Engineer: The target is a bacterial host attachment protein: MNQNIGLWVDHGKAFIVYVSPDGEAVTKTIESDIEPLTKSTGGGRTKTPYGKGGVSQEKSKIRRQHKIKEFYDDIISQISTAKNIYLFGPGNAKKELNLEVKKSVNLSERVLAVEPADKMTDPQIIAKVKNFYKLKK

The starting binder is: SEEERLIRIMRRIARRLAELLGDEEALEELYLFIYRRFREGGVTEDAFDEAQNALYRRARYIQERREREEAQQ

A model of the two together, with the target as the first chain:
């Protein structure tokens, strides 16, 4: 059950690659329910000088932060039994996720690297994970 | 202390990398690499992430060095 894992993550999805000892790969995708960080188009906006539109935008940002946290928690539940973890991806999601991971000593010690990477196709992600785990004596 | 905690986690990461390499001598080299980076950069959350990535690259360097040495025998 304990498998080596590679995990590509951004704020839209996590793509998990499970690598068996014989080099075969199985994959799983977790999609986030996170709206893009854009201007709201709804009743929370105001034009008053007191910044009531700012209050609506603040509530939207807080809601987004909760969804991001839920997304990371789901990922962590899926990888909690990993033997080793290779974490990579664009932007800040990988660092944000690793902060959540660091709350657990047992899980944090299994994250071998946290590397920047651009958006990639699924086959590219699989290849990168397989290459990562080709450390041999 | 938090500093000691982060160092312990990083040493355990180094052990896992040495196991992947199959090389116990690499472990001592990775430990020395950790101590040097900690002395130079301090131990913050950002410094930890950078050291974590550098440790993997160091493990790759050790692997490549050994392959070159074996190819020359």
């Amino acid at each position: 059950m304990n498998q080596n894992i590679g995990l590509w993550v951004d704020h839209g999805k996590a793509f998990i690659v499970y690598v068996s000892p014989d080099g075969e790969a199985v994959t799983k995708t977790i999609e986030s329910d996170i709206e893009p960080l854009t201007k709201s188009t709804g009743g929370g906006r105001t034009k008053t000088p007191y910044g009531k539109g700012g209050v609506s935008q603040e509530k939207s940002k807080i809601r987004r932060q909760h969804k991001i946290k839920e997304f990371y928690d789901d990922i962590i539940s899926q990888i909690s039994t990993a033997k080793n973890i290779y974490l990579f991806g664009p932007g800040n999601a990988k660092k944000e996720l690793n902060l959540e991971v660091k709350k657990s000593v047992n899980l944090s010690e299994r994250v071998l690297a946290v590397e920047p990477a651009d958006k990639m196709t699924d086959p590219q992600i699989i290849a990168k994970v397989k290459n990562f785990y080709k450390l041999k004596k | 202390s938090e500093e000691e905690r982060l160092i312990r986690i990083m040493r355990r990461i180094a052990r896992r990398l040495a196991e992947l390499l199959g090389d116990e001598e690499a472990l001592e080299e990775l430990y020395l690499f950790i101590y040097r980076r900690f002395r130079e950069g301090g131990v913050t959350e950002d410094a930890f992430d950078e050291a974590q990535n550098a440790l993997y690259r160091r493990a790759r360097y050790i692997q490549e060095r050994r392959e070159r040495e074996e190819a020359q025998q």

Analyst: All structures and outcomes here are model predictions rather than experimental results.

Engineer: The first trial changes the binder's Arg5 to Lys and Ile13 to Phe, in helix 1. How does it fare?

Analyst: It scores far below the starting design. Arg5 hydrogen-bonds to the backbone of target Lys102, and Ile13 rests against target Glu109 and Leu112. The variant cannot be placed reliably. A rigid ring may crowd that spot, but either edit could be responsible.

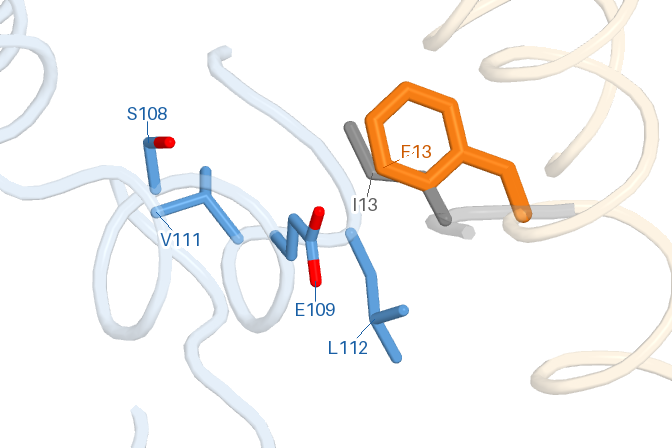
Ile13 to Phe near target Glu109 and Leu112, with the old side chain gray, the new one orange and target residues blue. Here and below, any dashes link polar atoms that lie close in one sampled model; only those that persist from model to model count as bonds in the text.

Engineer: What about Arg66 to His, in helix 3?

Analyst: The score is essentially unchanged. Neither side chain keeps steady contact with the target, so the starting design remains the running best.

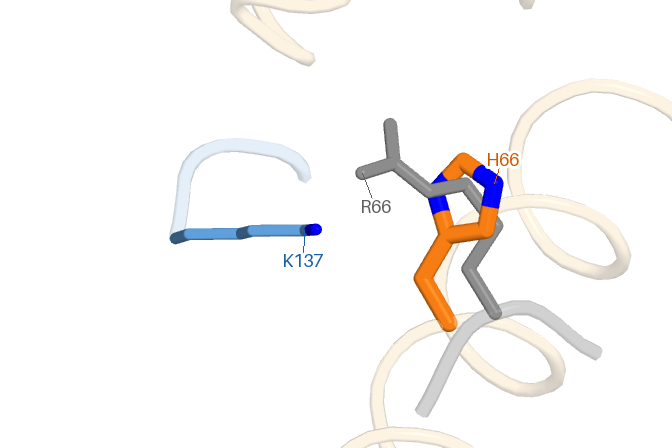
Arg66 to His, with target Lys137.

Engineer: And Ile9 to Arg with Tyr56 to Phe?

Analyst: A predicted loss. Ile9 lies against target Val105, Ser108 and Glu109; arginine gives that up and brings positive charge near target Lys102. Phe56 still meets target Ala113 and Phe132, but loses contact with target Leu135 and, lacking a hydroxyl, the hydrogen bond to that Phe132's backbone. Both edits could hurt.

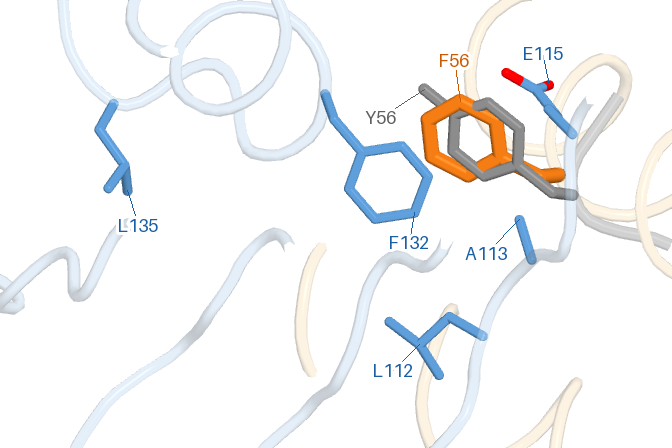
Tyr56 to Phe beside target Ala113, Phe132 and Leu135.

Engineer: Suppose we take Ile13 to Met and Tyr56 to Ile?

Analyst: That is far inferior by the score, with no dependable placement. Methionine is more flexible than the isoleucine against target Leu112, while Ile56 has neither ring nor hydroxyl to offer target Phe132. Their effects cannot be separated.

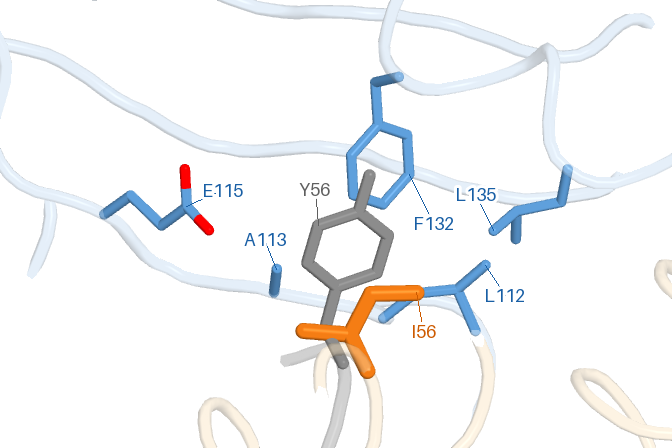
Tyr56 to Ile near target Phe132 and Leu135.

Engineer: What does Arg12 to Ala do, in helix 1?

Analyst: It brings a large predicted loss, and the binding mode becomes uncertain. Arg12 lies along target Glu109 and forms a salt bridge with it. Alanine has neither the reach nor the charge, which suggests this pairing anchors the helix.

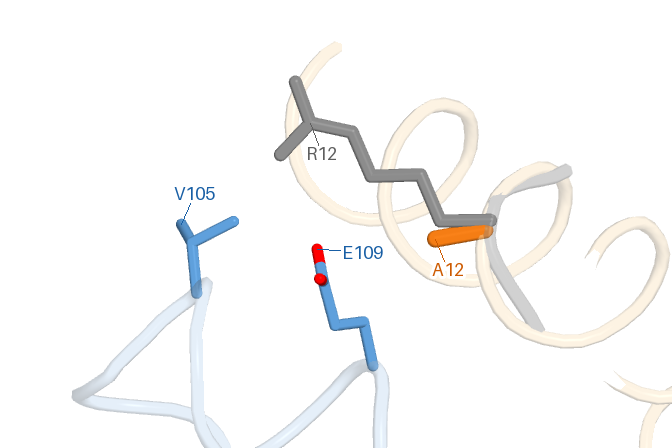
Arg12 to Ala, overlaid on the earlier pose, with target Val105 and Glu109.

Engineer: And Gln52 to Arg, in helix 3?

Analyst: This is expected to be a much stronger binder, and becomes the running best. Glutamine hydrogen-bonds to target Asn98 and the backbone of target Val111. Arginine instead lies across target Val111, Leu112 and Ala113. Its long hydrocarbon stem probably suits that nonpolar stretch, outweighing contacts lost elsewhere, such as binder Phe48 against target Lys102.

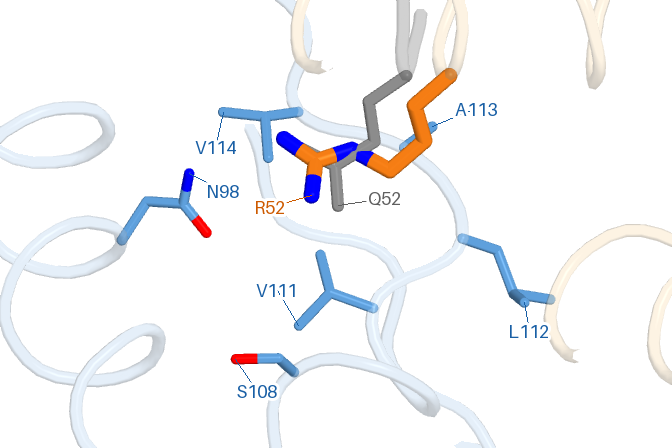
Gln52 to Arg beside target Asn98, Val111, Leu112 and Ala113.

Engineer: Next is Gly41 to Arg in helix 2, with Glu50 to Ala in helix 3.

Analyst: The pair scores above the running best, and both edits carry forward. Neither position steadily touches the target before or after, so contacts don't explain the gain. Arginine and alanine both favor helices, which might steady the fold.

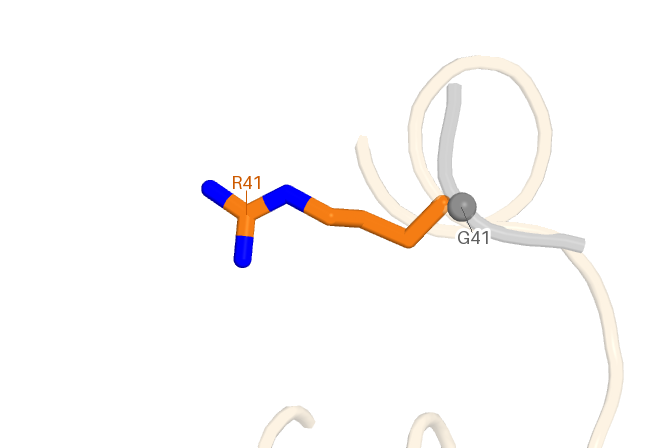
Gly41 to Arg, with no target residue close enough to draw.

Engineer: How about Arg5 to Ile and Leu20 to Phe?

Analyst: By the score, that is inferior. Ile5 cannot make arginine's hydrogen bond to the backbone of target Lys102, and only grazes target Val105. Phe20 keeps leucine's contacts with target Tyr133 and Leu135, reaches target Asn84, and forms a backbone hydrogen bond with target Lys137. Added contacts do not guarantee a gain.

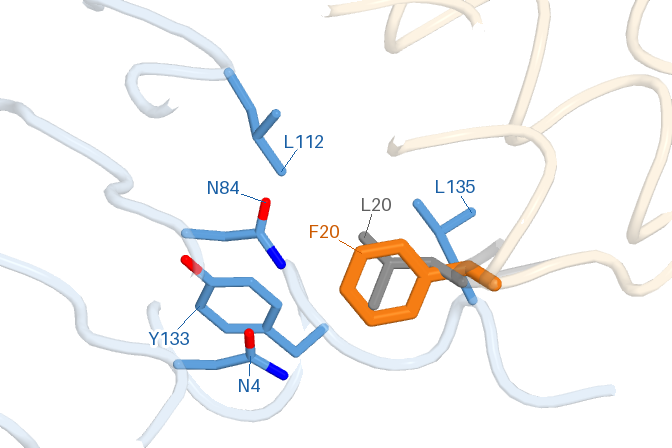
Leu20 to Phe among target Asn84, Tyr133 and Leu135.

Engineer: And Leu20 to Tyr with Asp49 to Glu?

Analyst: The predicted loss is large. Tyr20 retains target Tyr133, but both it and binder Leu21 lose target Leu135. Glu49 preserves the salt bridge to target Lys102 and adds a hydrogen bond to target Asn98. I suspect the lost nonpolar contact, though neither edit is isolated.

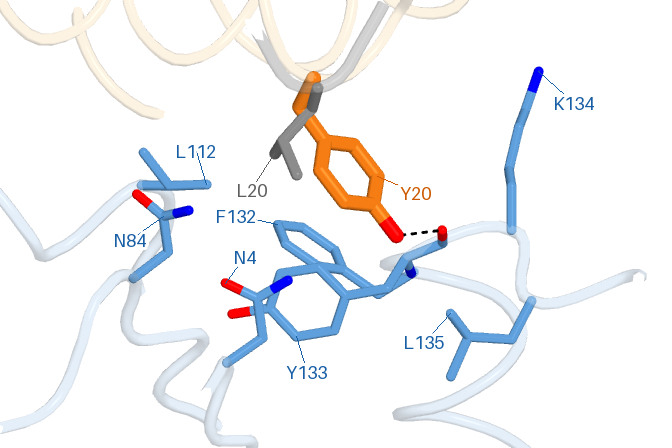
Leu20 to Tyr near target Tyr133 and Leu135.

Engineer: What happens with Ile9 to Arg and Arg52 to Gln?

Analyst: It scores far below the running best. Arg9 merely brushes target Ser108 and Glu109, where isoleucine sat snugly, and binder Ile13 loses that glutamate too. Gln52 still meets target Leu112 and Ala113, but trades packing against target Val111 for a backbone hydrogen bond. This fits the earlier preference for Arg52, although Arg9 may contribute.

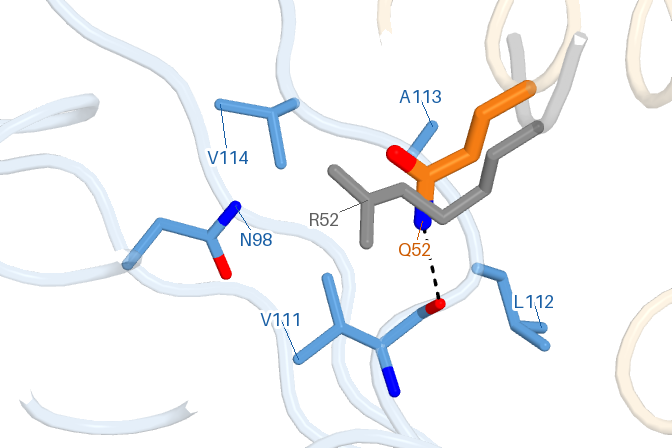
Arg52 to Gln beside target Val111, Leu112 and Ala113.

Engineer: Now Arg16 to Met and Leu17 to His, in helix 1?

Analyst: A much weaker binder is expected, and its position is unresolved. Arg16 hydrogen-bonds to target Asn84 and the backbones of target Lys83 and Glu109, which methionine cannot reproduce. Leu17 only skims target Leu112 and Leu135, but a polar histidine might disturb the binder's own packing.

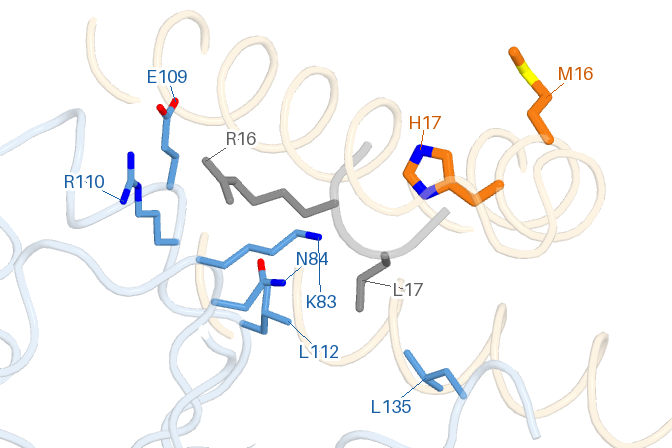
Arg16 to Met and Leu17 to His, overlaid on the earlier pose, near target Lys83, Asn84, Glu109 and Leu112.

Engineer: What of Ala59 to Asp and Arg60 to Tyr, in helix 3?

Analyst: Another large predicted loss, with no trustworthy placement. Ala59 lightly touches target Leu135, a greasy neighbor for aspartate. Arg60 leans on that leucine and hydrogen-bonds to target Asn131, which a stiff tyrosine may fail to do.

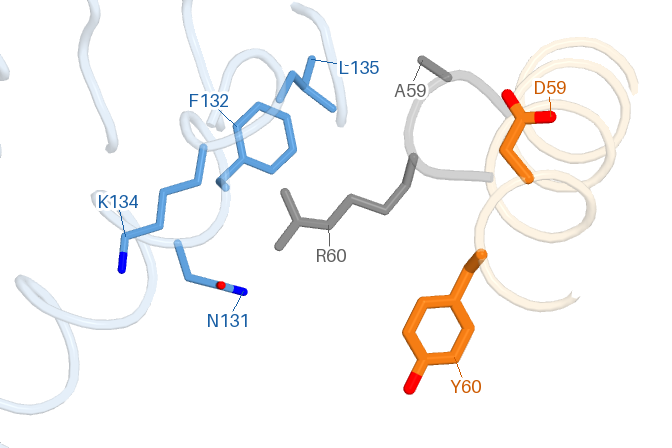
Arg60 to Tyr and Ala59 to Asp, overlaid on the earlier pose, near target Asn131 and Leu135.

Engineer: And Ala51 to Ile with Gln63 to Ala?

Analyst: That is superior by the score and becomes the running best. Position 51 has no lasting target contact either way. Ala63 gives up glutamine's hydrogen bonds to the backbones of target Lys134 and Leu135, hardly touching that leucine. Binder Arg60 also loses its bond to target Asn131's side chain. The contacts don't account for this gain.

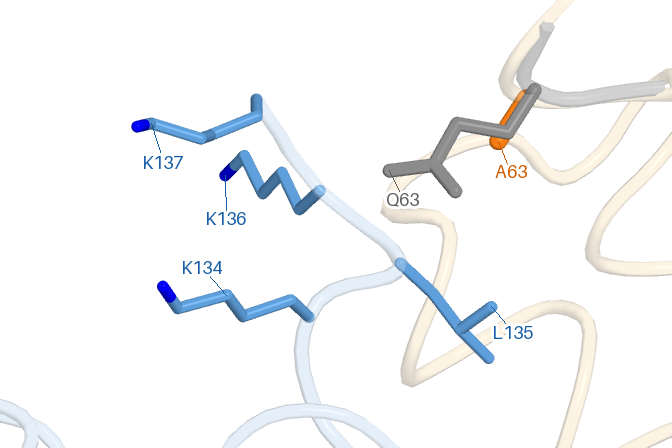
Gln63 to Ala beside target Lys134 and Leu135.

Engineer: How do Ile13 to Leu and Asn53 to Lys compare?

Analyst: They score far below the running best. Leu13 keeps isoleucine's contacts with target Glu109 and Leu112, but Lys53 abandons asparagine's hydrogen bond to the backbone of target Val114. Binder Arg52 also loses target Val111 and Ala113. The short amide may help position helix 3, though leucine could share the blame.

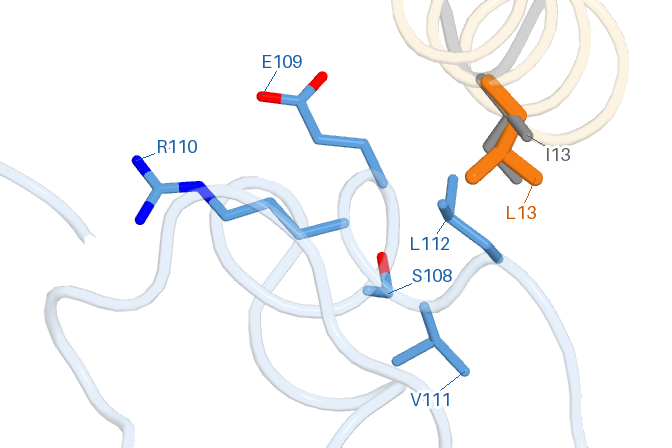
Ile13 to Leu near target Glu109 and Leu112.

Engineer: What about Arg16 to Ala and Tyr56 to Gln?

Analyst: The prediction is a far weaker binder, without a clear binding mode. Alanine removes Arg16's hydrogen-bonding group and the stem resting on target Arg110 and Leu112. Glutamine removes Tyr56's ring from target Phe132 and Leu135. Either loss might suffice.

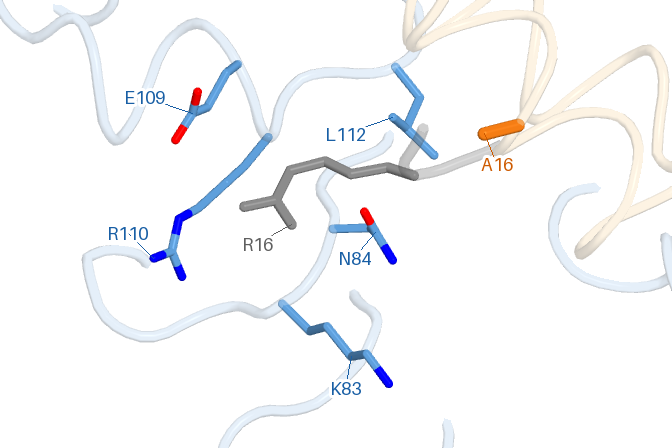
Arg16 to Ala, overlaid on the earlier pose, near target Asn84, Arg110 and Leu112.

Engineer: And Arg5 to Glu with Ile9 to Leu?

Analyst: They score about level, so neither is kept. Arg5 now only grazes target Lys102 and Val105, so little appears lost when glutamate makes no steady contact. Leu9 loses target Val105 but stays against target Ser108 and Glu109, suggesting a similar nonpolar side chain can serve.

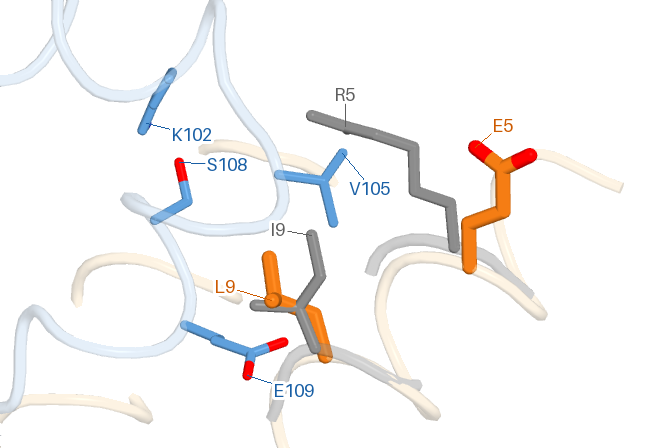
Ile9 to Leu and Arg5 to Glu near target Lys102, Val105, Ser108 and Glu109.

Engineer: What does Leu21 to Phe give?

Analyst: No appreciable change in score, and the running best stands. The ring meets target Lys134 instead of Leu135. Binder Leu20 and Tyr56 also lose that leucine, while binder Leu17 settles against target Leu112, perhaps compensating.

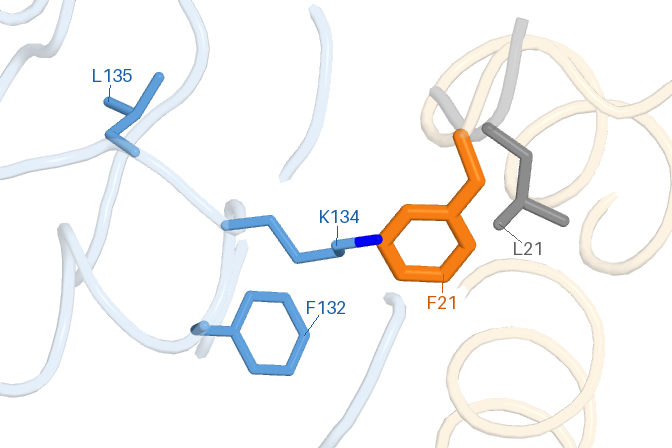
Leu21 to Phe beside target Lys134 and Leu135.

Engineer: Which design is best overall?

Analyst: The one carrying Gly41 to Arg, Glu50 to Ala, Ala51 to Ile, Gln52 to Arg and Gln63 to Ala. It scores far above the start, with a confidently predicted interface: SEEERLIRIMRRIARRLAELLGDEEALEELYLFIYRRFRERGVTEDAFDAIRNALYRRARYIAERREREEAQQ

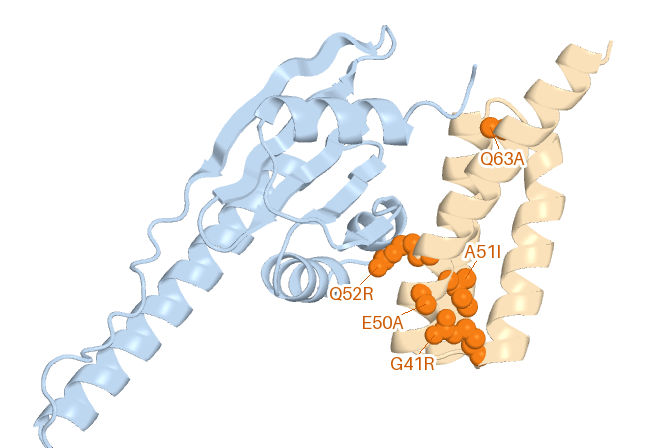
The final complex, with the target pale blue, the binder pale orange and changed side chains as orange spheres.

Engineer: So what does this target want from a binder?

Analyst: The predictions favor long arginines at binder position 12, pairing with target Glu109, and at 52, covering target Val111 to Ala113. Single edits support both.

The remaining evidence comes mostly from paired edits. Binder helix 1 appears to need aliphatic side chains at 9, 13 and 20, against target Glu109, Leu112 and Leu135, plus Arg16 for hydrogen bonds around target Asn84. In helix 3, the predictions favor Asn53, Tyr56 and Arg60, which engage the backbones of target Val114, Phe132 and Asn131 respectively. Binder Glu45 and Asp49 complement target Lys102, while binder positions 5, 21, 63 and 66 seem more tolerant.

Avoid shortening those arginines, replacing Tyr56, or introducing positive charge at binder position 9, rings at 13 or 20, or an acid at 59.